Designing a minibinder against 4a-hydroxytetrahydrobiopterin dehydratase from Methanomicrobiales

Target sequence: MFPGSRGGTGAEKNLFYPPRERDQAMDLSSEPISPDVADTAPLTRREIADLLPEIPGWSLEDGRLVAQFACKEFCDAVAFFQEIARFSARESHHPDISIHKGRIVDVAWYTYAIGGLSRNDFIMAARLSEWLRCRQGGAL

Starting binder sequence: PRRRYPYSYAMRLNEEGNFEFFVIDENGNEREITLEELMELDEEHDGELDVRFFYPDRPDYEPFEDEDQ

The predicted pose of the binder on its target:
Amino acid sequence: MFPGSRGGTGAEKNLFYPPRERDQAMDLSSEPISPDVADTAPLTRREIADLLPEIPGWSLEDGRLVAQFACKEFCDAVAFFQEIARFSARESHHPDISIHKGRIVDVAWYTYAIGGLSRNDFIMAARLSEWLRCRQGGAL
Amino acid sequence: PRRRYPYSYAMRLNEEGNFEFFVIDENGNEREITLEELMELDEEHDGELDVRFFYPDRPDYEPFEDEDQ
């Protein structure tokens, strides 16, 4: 249930409030996924360099946006892997995921339709990072 | 060095949204296994099993390649 109702246009006008409910610069994790990425060019190296600082913990490796997440044991890694896969399926943008050494989950974002990285890759990485921060499930 | 798939383990998401698990032998043949079997295999590997997520419409990504021969 979610009322996502409101119109979202910021509402109050200003008085002295922060300009809107997302008072910081647009957070990547809150940005909607673009459904038409196949018609866009891959991000340039400069665009990537500008976006990477927004998602600490992710790095560029072999043209992909990657991160590793340590889990306590294999069953935790499998569950985490599955949660990521389901999470990404809701947006129809899936990372490459693997379990390495029985408990390290490797995640790599890439947009195969354009042969490179898209802004959607960064949005999903930011969403995953934010989701992990909110879980409290013991620090991984 | 031509065993491309020795001891490879993979998961995929089926059309119903459930995960399926596979062992891939050294000839590339897939055999379905259960999650319980996958966890037993991890114990047999001292908790260091490598597993990949399989997508039918894209190539496998191997973030750690031991290519370089």

Nothing here rests on binding measurements; every structure and outcome is a computed prediction.

1. What does Phe19Tyr, in the binder's second strand, do to the starting design? Prediction: The candidate ranks lower, and the starting design remains the parent. Phe19 rests against Gln82, Ala85 and Arg86 on a target helix. Tyrosine adds only a hydroxyl, which may be hard to accommodate there, but the candidate cannot be placed reliably on the target, so the cause is uncertain.

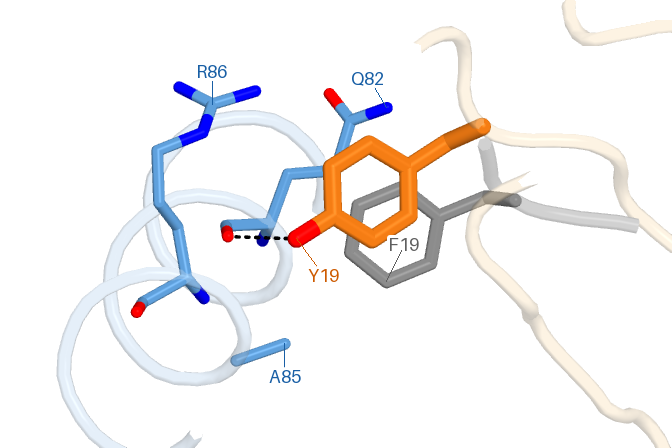
Phe19Tyr beside target Gln82, Ala85 and Arg86, with the old side chain gray, the new one orange and target residues blue. These views use one predicted model apiece and draw its polar contacts as dashes; the discussion ignores those that don't recur across predictions.

2. How does the binder respond to Phe19Asp/Gly47Glu/Glu48Asp/Phe53Asn? Prediction: It falls far behind the parent, with no dependable binding geometry. In the parent, Gly47 and Glu48 lie near target Lys101, while Phe53, in the fourth strand, covers target Phe81 and Ala85. Replacing both Phe19 and Phe53 with small polar residues plausibly strips away too much nonpolar surface, though no single mutation can be blamed.

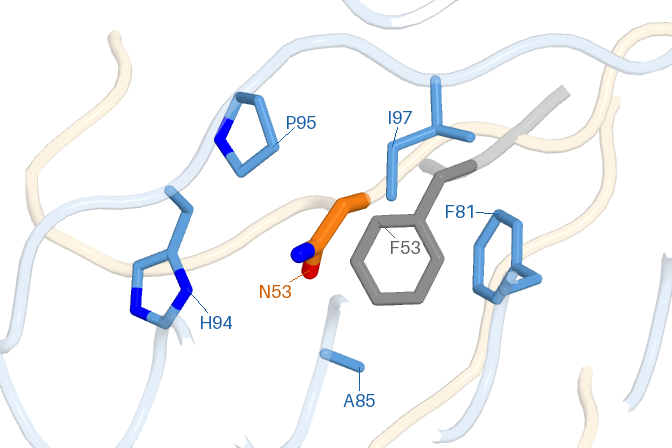
Phe53Asn with target Phe81, Ala85, His94, Pro95 and Ile97.

3. Does Asp42Asn, in the binder's helix, make a difference? Prediction: The mutation is computed to be favorable, and this candidate becomes the parent. Both residues lean on target Phe74, so no new contact accounts for the gain. Asparagine has nearly the shape of aspartate without its charge, and a neutral group may be easier to bury beside an aromatic ring.

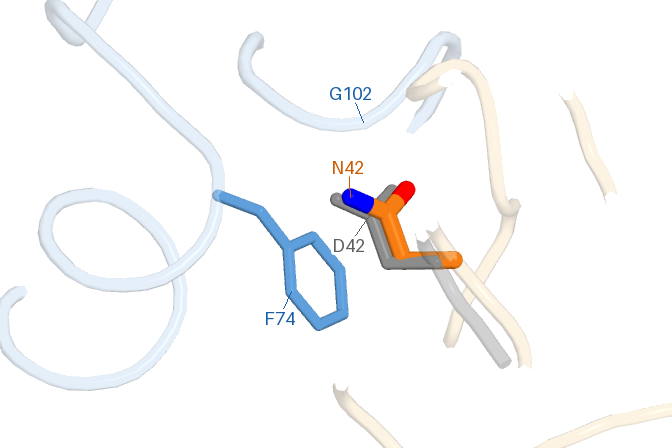
Asp42Asn near target Phe74 and Gly102.

4. What follows from Phe19Ser/Glu48Gln/Val51Leu/Phe53Tyr? Prediction: Predicted affinity increases, and all four mutations pass into the new parent. Ser19 gives up the ring's contact with target Ala85 but hydrogen-bonds to Gln82 and Arg86. Gln48 stays against target Lys101. In the fourth strand, Leu51 touches target Phe81 instead of Phe74 while holding on to Ile99, and Tyr53 keeps the old ring's packing and adds a hydrogen bond to target His94. Both retain their backbone bonds to the target strand, at Ile99 and Ile97 respectively.

Elsewhere, binder Leu13 now meets target Ala85 and Arg86, binder Phe21 takes over from Met11 on target Val78, and binder Tyr55 leaves target Pro95. Leu13 may be covering surface that Phe19 vacated, but the credit belongs to the set as a whole.

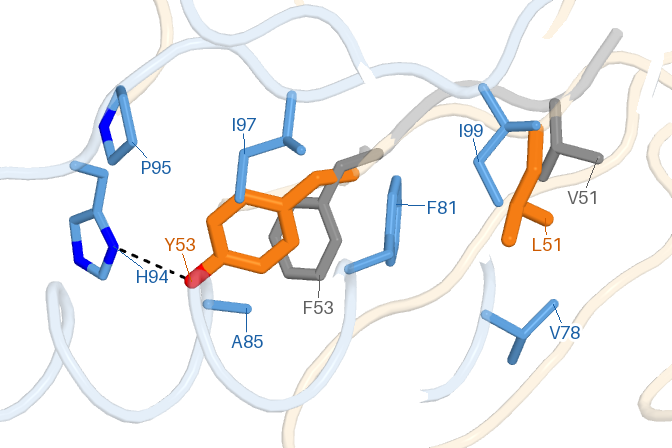
Phe53Tyr and Val51Leu with target Val78, Phe81, Ala85, His94, Ile97 and Ile99.

5. Back in the binder's helix, what is the effect of Asn42Leu? Prediction: It is predicted to diminish binding, so Asn42 stays. Leucine still touches target Phe74, but the nearby binder loop loses Gln48's contact with target Lys101 and Leu49's backbone hydrogen bond to target Gly102. The bulkier side chain may nudge that loop away. With asparagine ahead of both aspartate and leucine, this position seems to suit a neutral polar residue.

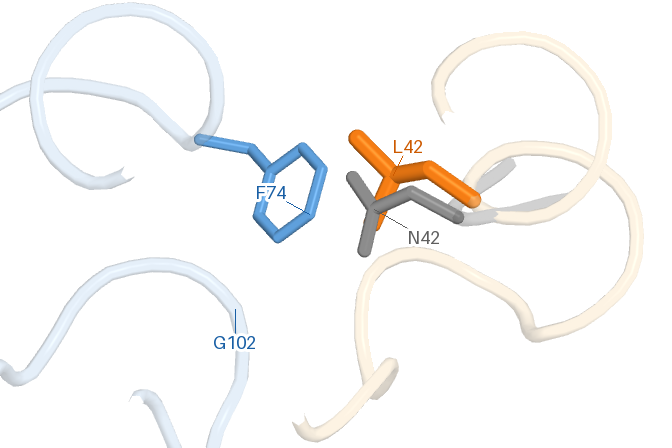
Asn42Leu near target Phe74 and Gly102.

6. How does Met39Ile, in the same helix, compare with the parent? Prediction: The two rank about level, and Met39 is retained. Methionine reaches target Phe74 and Cys75, whereas the shorter, branched isoleucine reaches only Phe74. The Cys75 contact apparently contributes little.

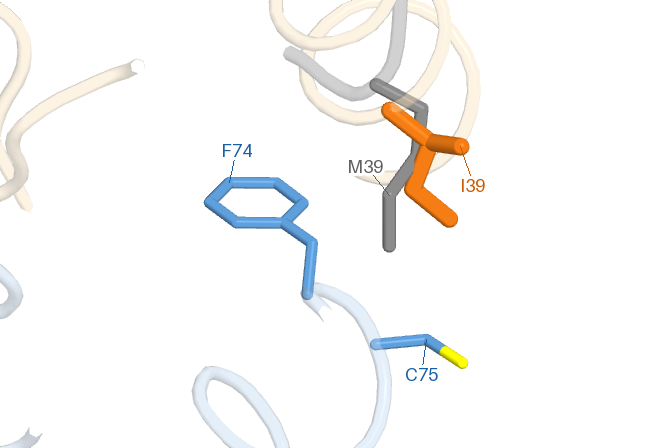
Met39Ile beside target Phe74 and Cys75.

7. What happens with Arg2Ser/Tyr53Phe/Tyr55Pro/Arg58His? Prediction: Predicted affinity decreases sharply, and the parent is unchanged. Binder position 2 has no lasting contact either way. Phe53 packs as tyrosine did but cannot hydrogen-bond to target His94. Pro55 stays on His94 without the tyrosine's bond to target Asp96. His58 hydrogen-bonds to target Asp96 and Tyr112, but arginine's salt bridge to Asp96 is gone. Binder Leu13, Gly17 and Ser19 also let go of target Arg86. The polar losses probably matter, though this candidate cannot separate the mutations.

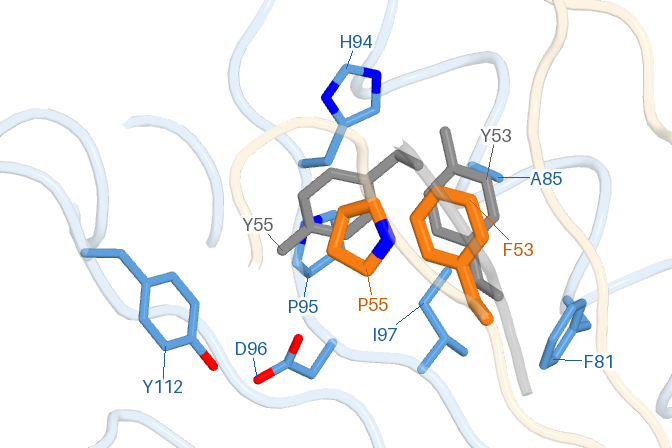
Tyr53Phe and Tyr55Pro with target Phe81, Ala85, His94, Asp96 and Ile97.

8. In the binder's first strand, how does Leu13Tyr fare? Prediction: It ranks much lower and is dropped. Leucine lies against target Ala85 and Arg86. Tyrosine keeps Ala85 and hydrogen-bonds to the backbone of target Gln82, but leaves Arg86, while binder Ser19 loses its packing on Gln82 and its bond to Arg86. The large ring seems to gain its hydrogen bond by crowding a neighbor.

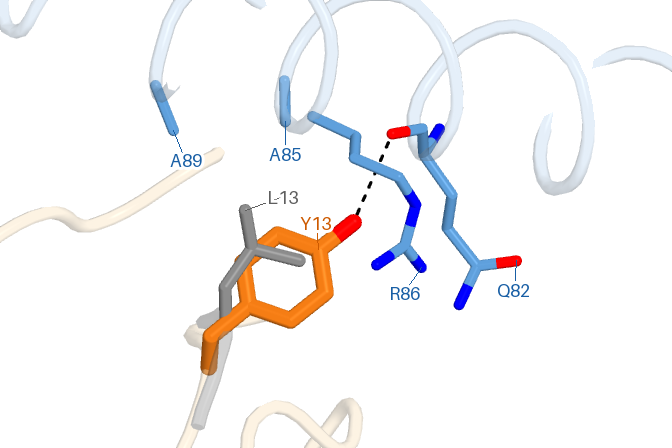
Leu13Tyr with target Gln82, Ala85, Arg86 and Ala89.

9. Where does Leu38Phe/Met39Gln/Tyr55Ile/Arg58Lys leave the design? Prediction: The combination is computed to be strongly unfavorable, and none of it is kept. Phe38 and Gln39 both remain on target Phe74, though Gln39 misses Cys75. Ile55 touches target His94 without bonding to Asp96. Lys58 preserves the salt bridge to Asp96 but only packs on target Tyr112, where arginine made a hydrogen bond.

Binder Leu35 and Tyr61 pick up target Val78 and Arg64 respectively, while Ser19 loses its bond to target Arg86, Asn42 leaves Phe74 and Gln48 leaves Lys101. Such scattered changes suggest a shift of the whole binder that cannot be traced to one mutation.

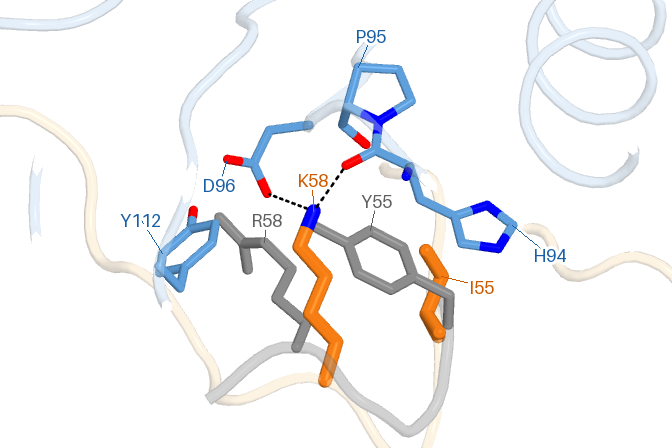
Arg58Lys and Tyr55Ile with target His94, Pro95, Asp96 and Tyr112.

10. What does Leu51Tyr do in the binder's fourth strand? Prediction: The candidate comes out far behind, so Leu51 remains. Tyrosine keeps leucine's contacts with target Phe81 and Ile99 and extends to Phe74 and Val78. Binder Arg52 gains target Ser98, and Tyr55 and Arg58 bond to the backbone of target Pro95 and His94. However, Tyr53 comes away from His94, and Ser19 loses its bond to target Arg86. The ring may be too large for this nonpolar site, touching more residues while disturbing the fit around it.

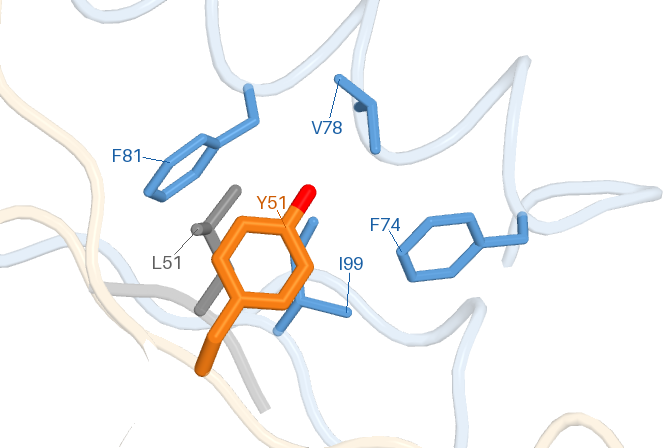
Leu51Tyr among target Phe74, Val78, Phe81 and Ile99.

11. And what of Leu51Ser at the same position? Prediction: It ranks far below the parent and is set aside. No trustworthy arrangement of the complex emerges, so the new contacts are unknown. Serine is small and polar, and would presumably leave a gap where leucine meets target Phe81 and Ile99.

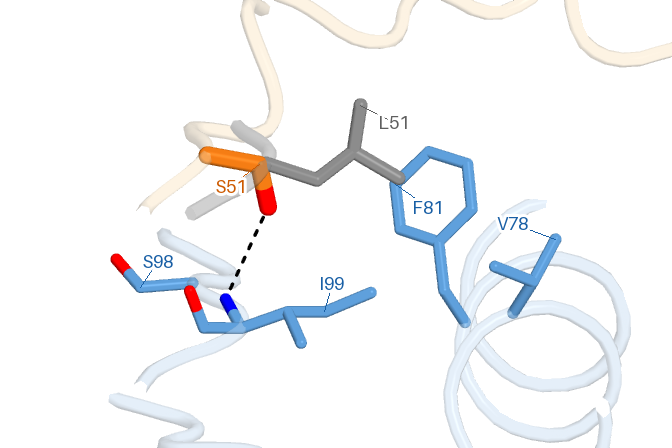
Leu51Ser with target Val78, Phe81, Ser98 and Ile99.

12. How does Tyr55Phe, in the loop after the binder's fourth strand, affect the ranking? Prediction: The design drops a long way, and the parent stands. Phenylalanine still rests on target His94 but lacks the hydroxyl that bonded to target Asp96. One reading is that a large ring suits this polar spot only if it carries a bonding group, although this small change in contacts hardly explains so large a fall.

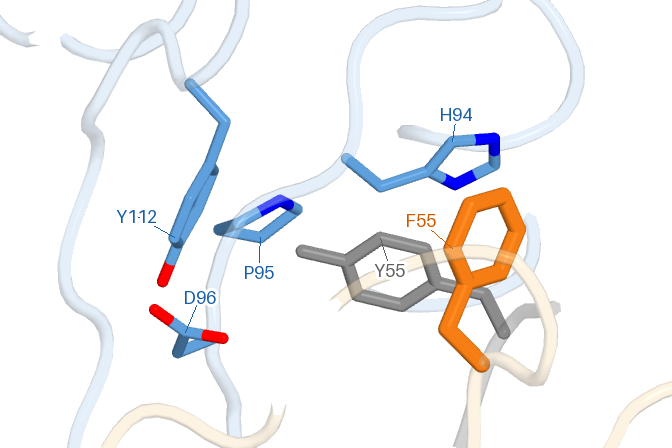
Tyr55Phe beside target His94, Pro95, Asp96 and Tyr112.

13. What does Tyr55Pro do on its own? Prediction: It is predicted to boost binding, making this candidate the parent. Proline also touches target His94 and also gives up the bond to Asp96, so that bond is evidently dispensable. Binder Pro56 now settles on His94 and Arg58 hydrogen-bonds to its backbone, although Tyr53 packs against it no longer. Proline restricts the backbone and may hold the loop in a shape that suits the target, which phenylalanine would not do. The fall of candidate 7 therefore probably came from its other mutations or their combination.

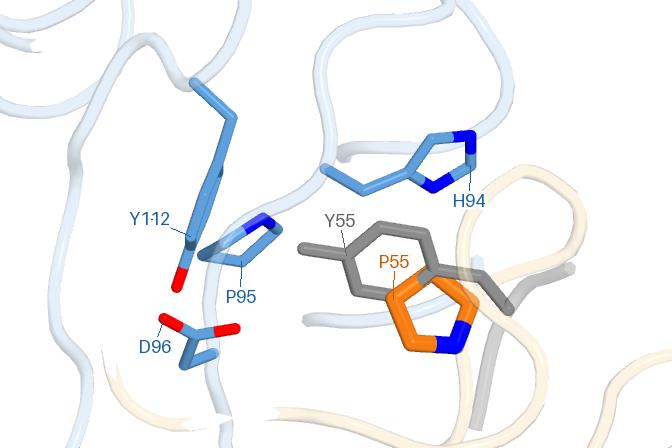
Tyr55Pro beside target His94, Pro95, Asp96 and Tyr112.

14. Further along that loop, what is the result of Arg58His alone? Prediction: Predicted affinity decreases greatly, and Arg58 is kept. Arginine bonds to the backbone of target His94, forms a salt bridge with Asp96 and lies against Tyr112. Histidine, shorter and mostly uncharged, holds no stable contact here. It did reach the target in candidate 7, but lacked the salt bridge there too, suggesting that length and positive charge both count.

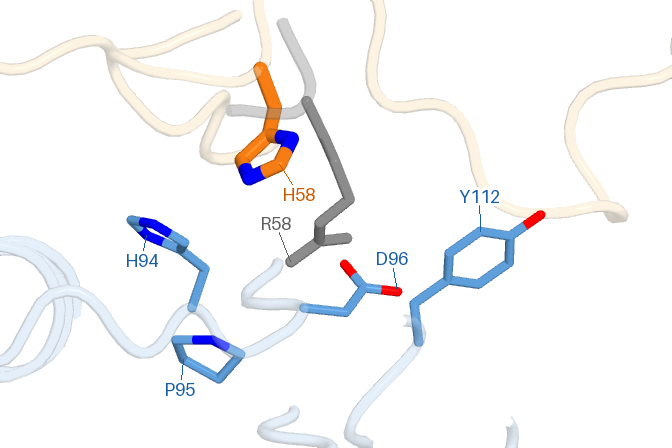
Arg58His with target His94, Pro95, Asp96 and Tyr112.

15. How does the design take Met11Leu/Leu13Glu/Leu38Phe/Leu51Tyr? Prediction: It comes out far behind the parent, and the complex cannot be modelled with confidence. In the parent, Met11 lies on target Phe81 and Gln82, Leu13 on Ala85 and Arg86, Leu38 on Phe74, and Leu51 on Phe81 and Ile99. Leu51Tyr was already unfavorable alone, and Glu13 may bring a charge too close to nonpolar Ala85, but the individual shares are unknown.

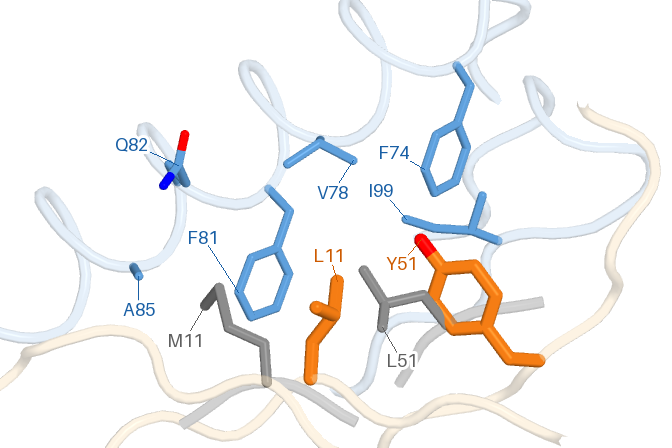
Leu51Tyr and Met11Leu with target Phe74, Val78, Phe81, Gln82, Ala85 and Ile99.

16. What comes of exchanging isomers with Leu51Ile? Prediction: The mutation is computed to be highly unfavorable, and leucine stays. Isoleucine keeps the packing on target Phe81 and Ile99 and the backbone bond to Ile99, and adds Phe74, so the contacts do not explain the result. Its branch lies closer to the backbone, which may fit less well. Alongside tyrosine and serine, it suggests that this site is sensitive to shape as well as size.

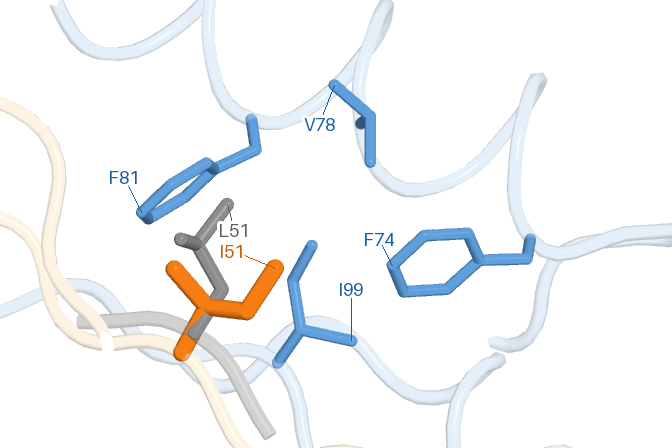
Leu51Ile among target Phe74, Val78, Phe81 and Ile99.

17. Does Gly17Asn, in the binder's second strand, shift the outcome? Prediction: The rank is essentially unchanged, and the parent keeps Gly17. The glycine's backbone hydrogen-bonds to target Arg86, whereas asparagine only grazes Arg86 and Ala89. That bond appears to carry little weight.

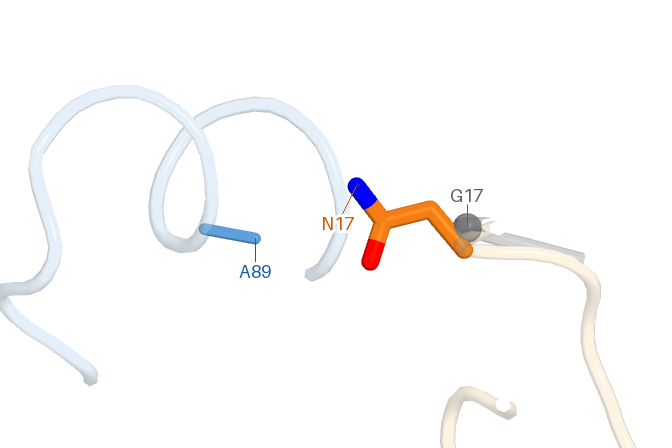
Gly17Asn near target Ala89.

18. What about Pro1Gln at the binder's N-terminus? Prediction: It is computed to be about neutral and is not carried forward. Neither residue makes lasting contact with the target, which probably explains the indifference.

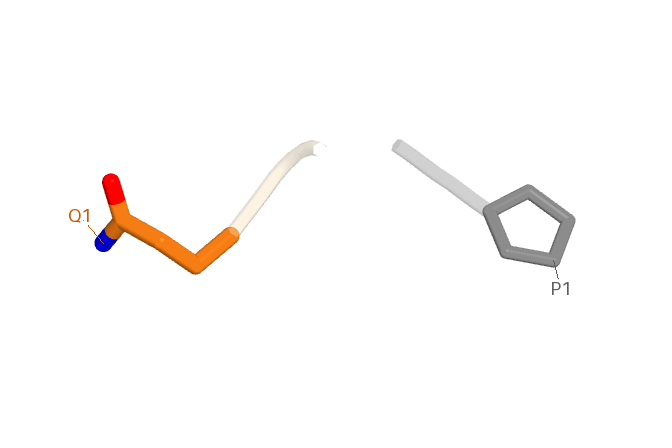
Pro1Gln, with the old binder overlaid on the new pose and no target residue near enough to draw.

The best design is candidate 13, which carries Phe19Ser/Asp42Asn/Glu48Gln/Val51Leu/Phe53Tyr/Tyr55Pro. It ranks far higher than the starting design, and its interface is predicted with confidence.

Final binder sequence: PRRRYPYSYAMRLNEEGNSEFFVIDENGNEREITLEELMELNEEHDGQLDLRYFPPDRPDYEPFEDEDQ

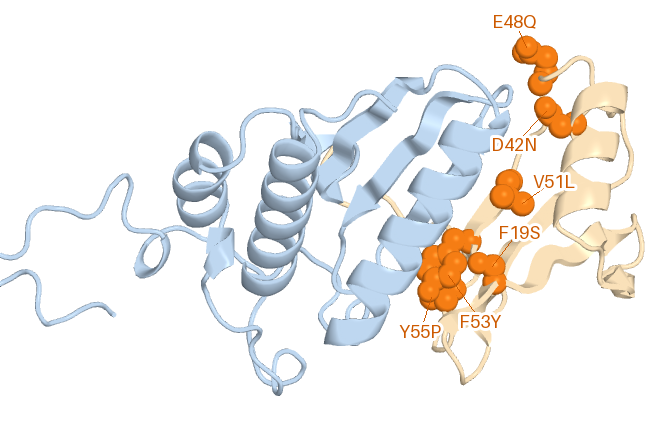
The final complex, with the target pale blue, the binder pale orange and side chains that differ from the start as orange spheres.

What does this target want from a binder? The predictions favor backbone pairing along its strand and adjoining loop, with binder positions 53, 51, 50 and 49 bonding to target Ile97, Ile99, Lys101 and Gly102. Beside that pairing, they favor leucine at 51 against target Phe81 and Ile99, and an aromatic residue at 53, here a tyrosine that also bonds to target His94. Binder Met11, Leu13, Phe21, Leu38, Met39 and Leu49 supply nonpolar cover for the helical surface around target Phe74, Val78, Phe81 and Ala85.

At the edges, the predictions favor neutral, polar asparagine at binder position 42, proline at 55 against target His94, and arginine at 58 for target Asp96 and Tyr112. Ser19, bonded to target Gln82 and Arg86, fits well, though it was tested only alongside other mutations. They disfavor tyrosine at 13 or 19, leucine at 42, tyrosine, serine or isoleucine at 51, phenylalanine at 55 and histidine at 58. Positions 1, 17 and 39 tolerate the single substitutions tried, and extra contacts are not expected to help when they unsettle those already in place.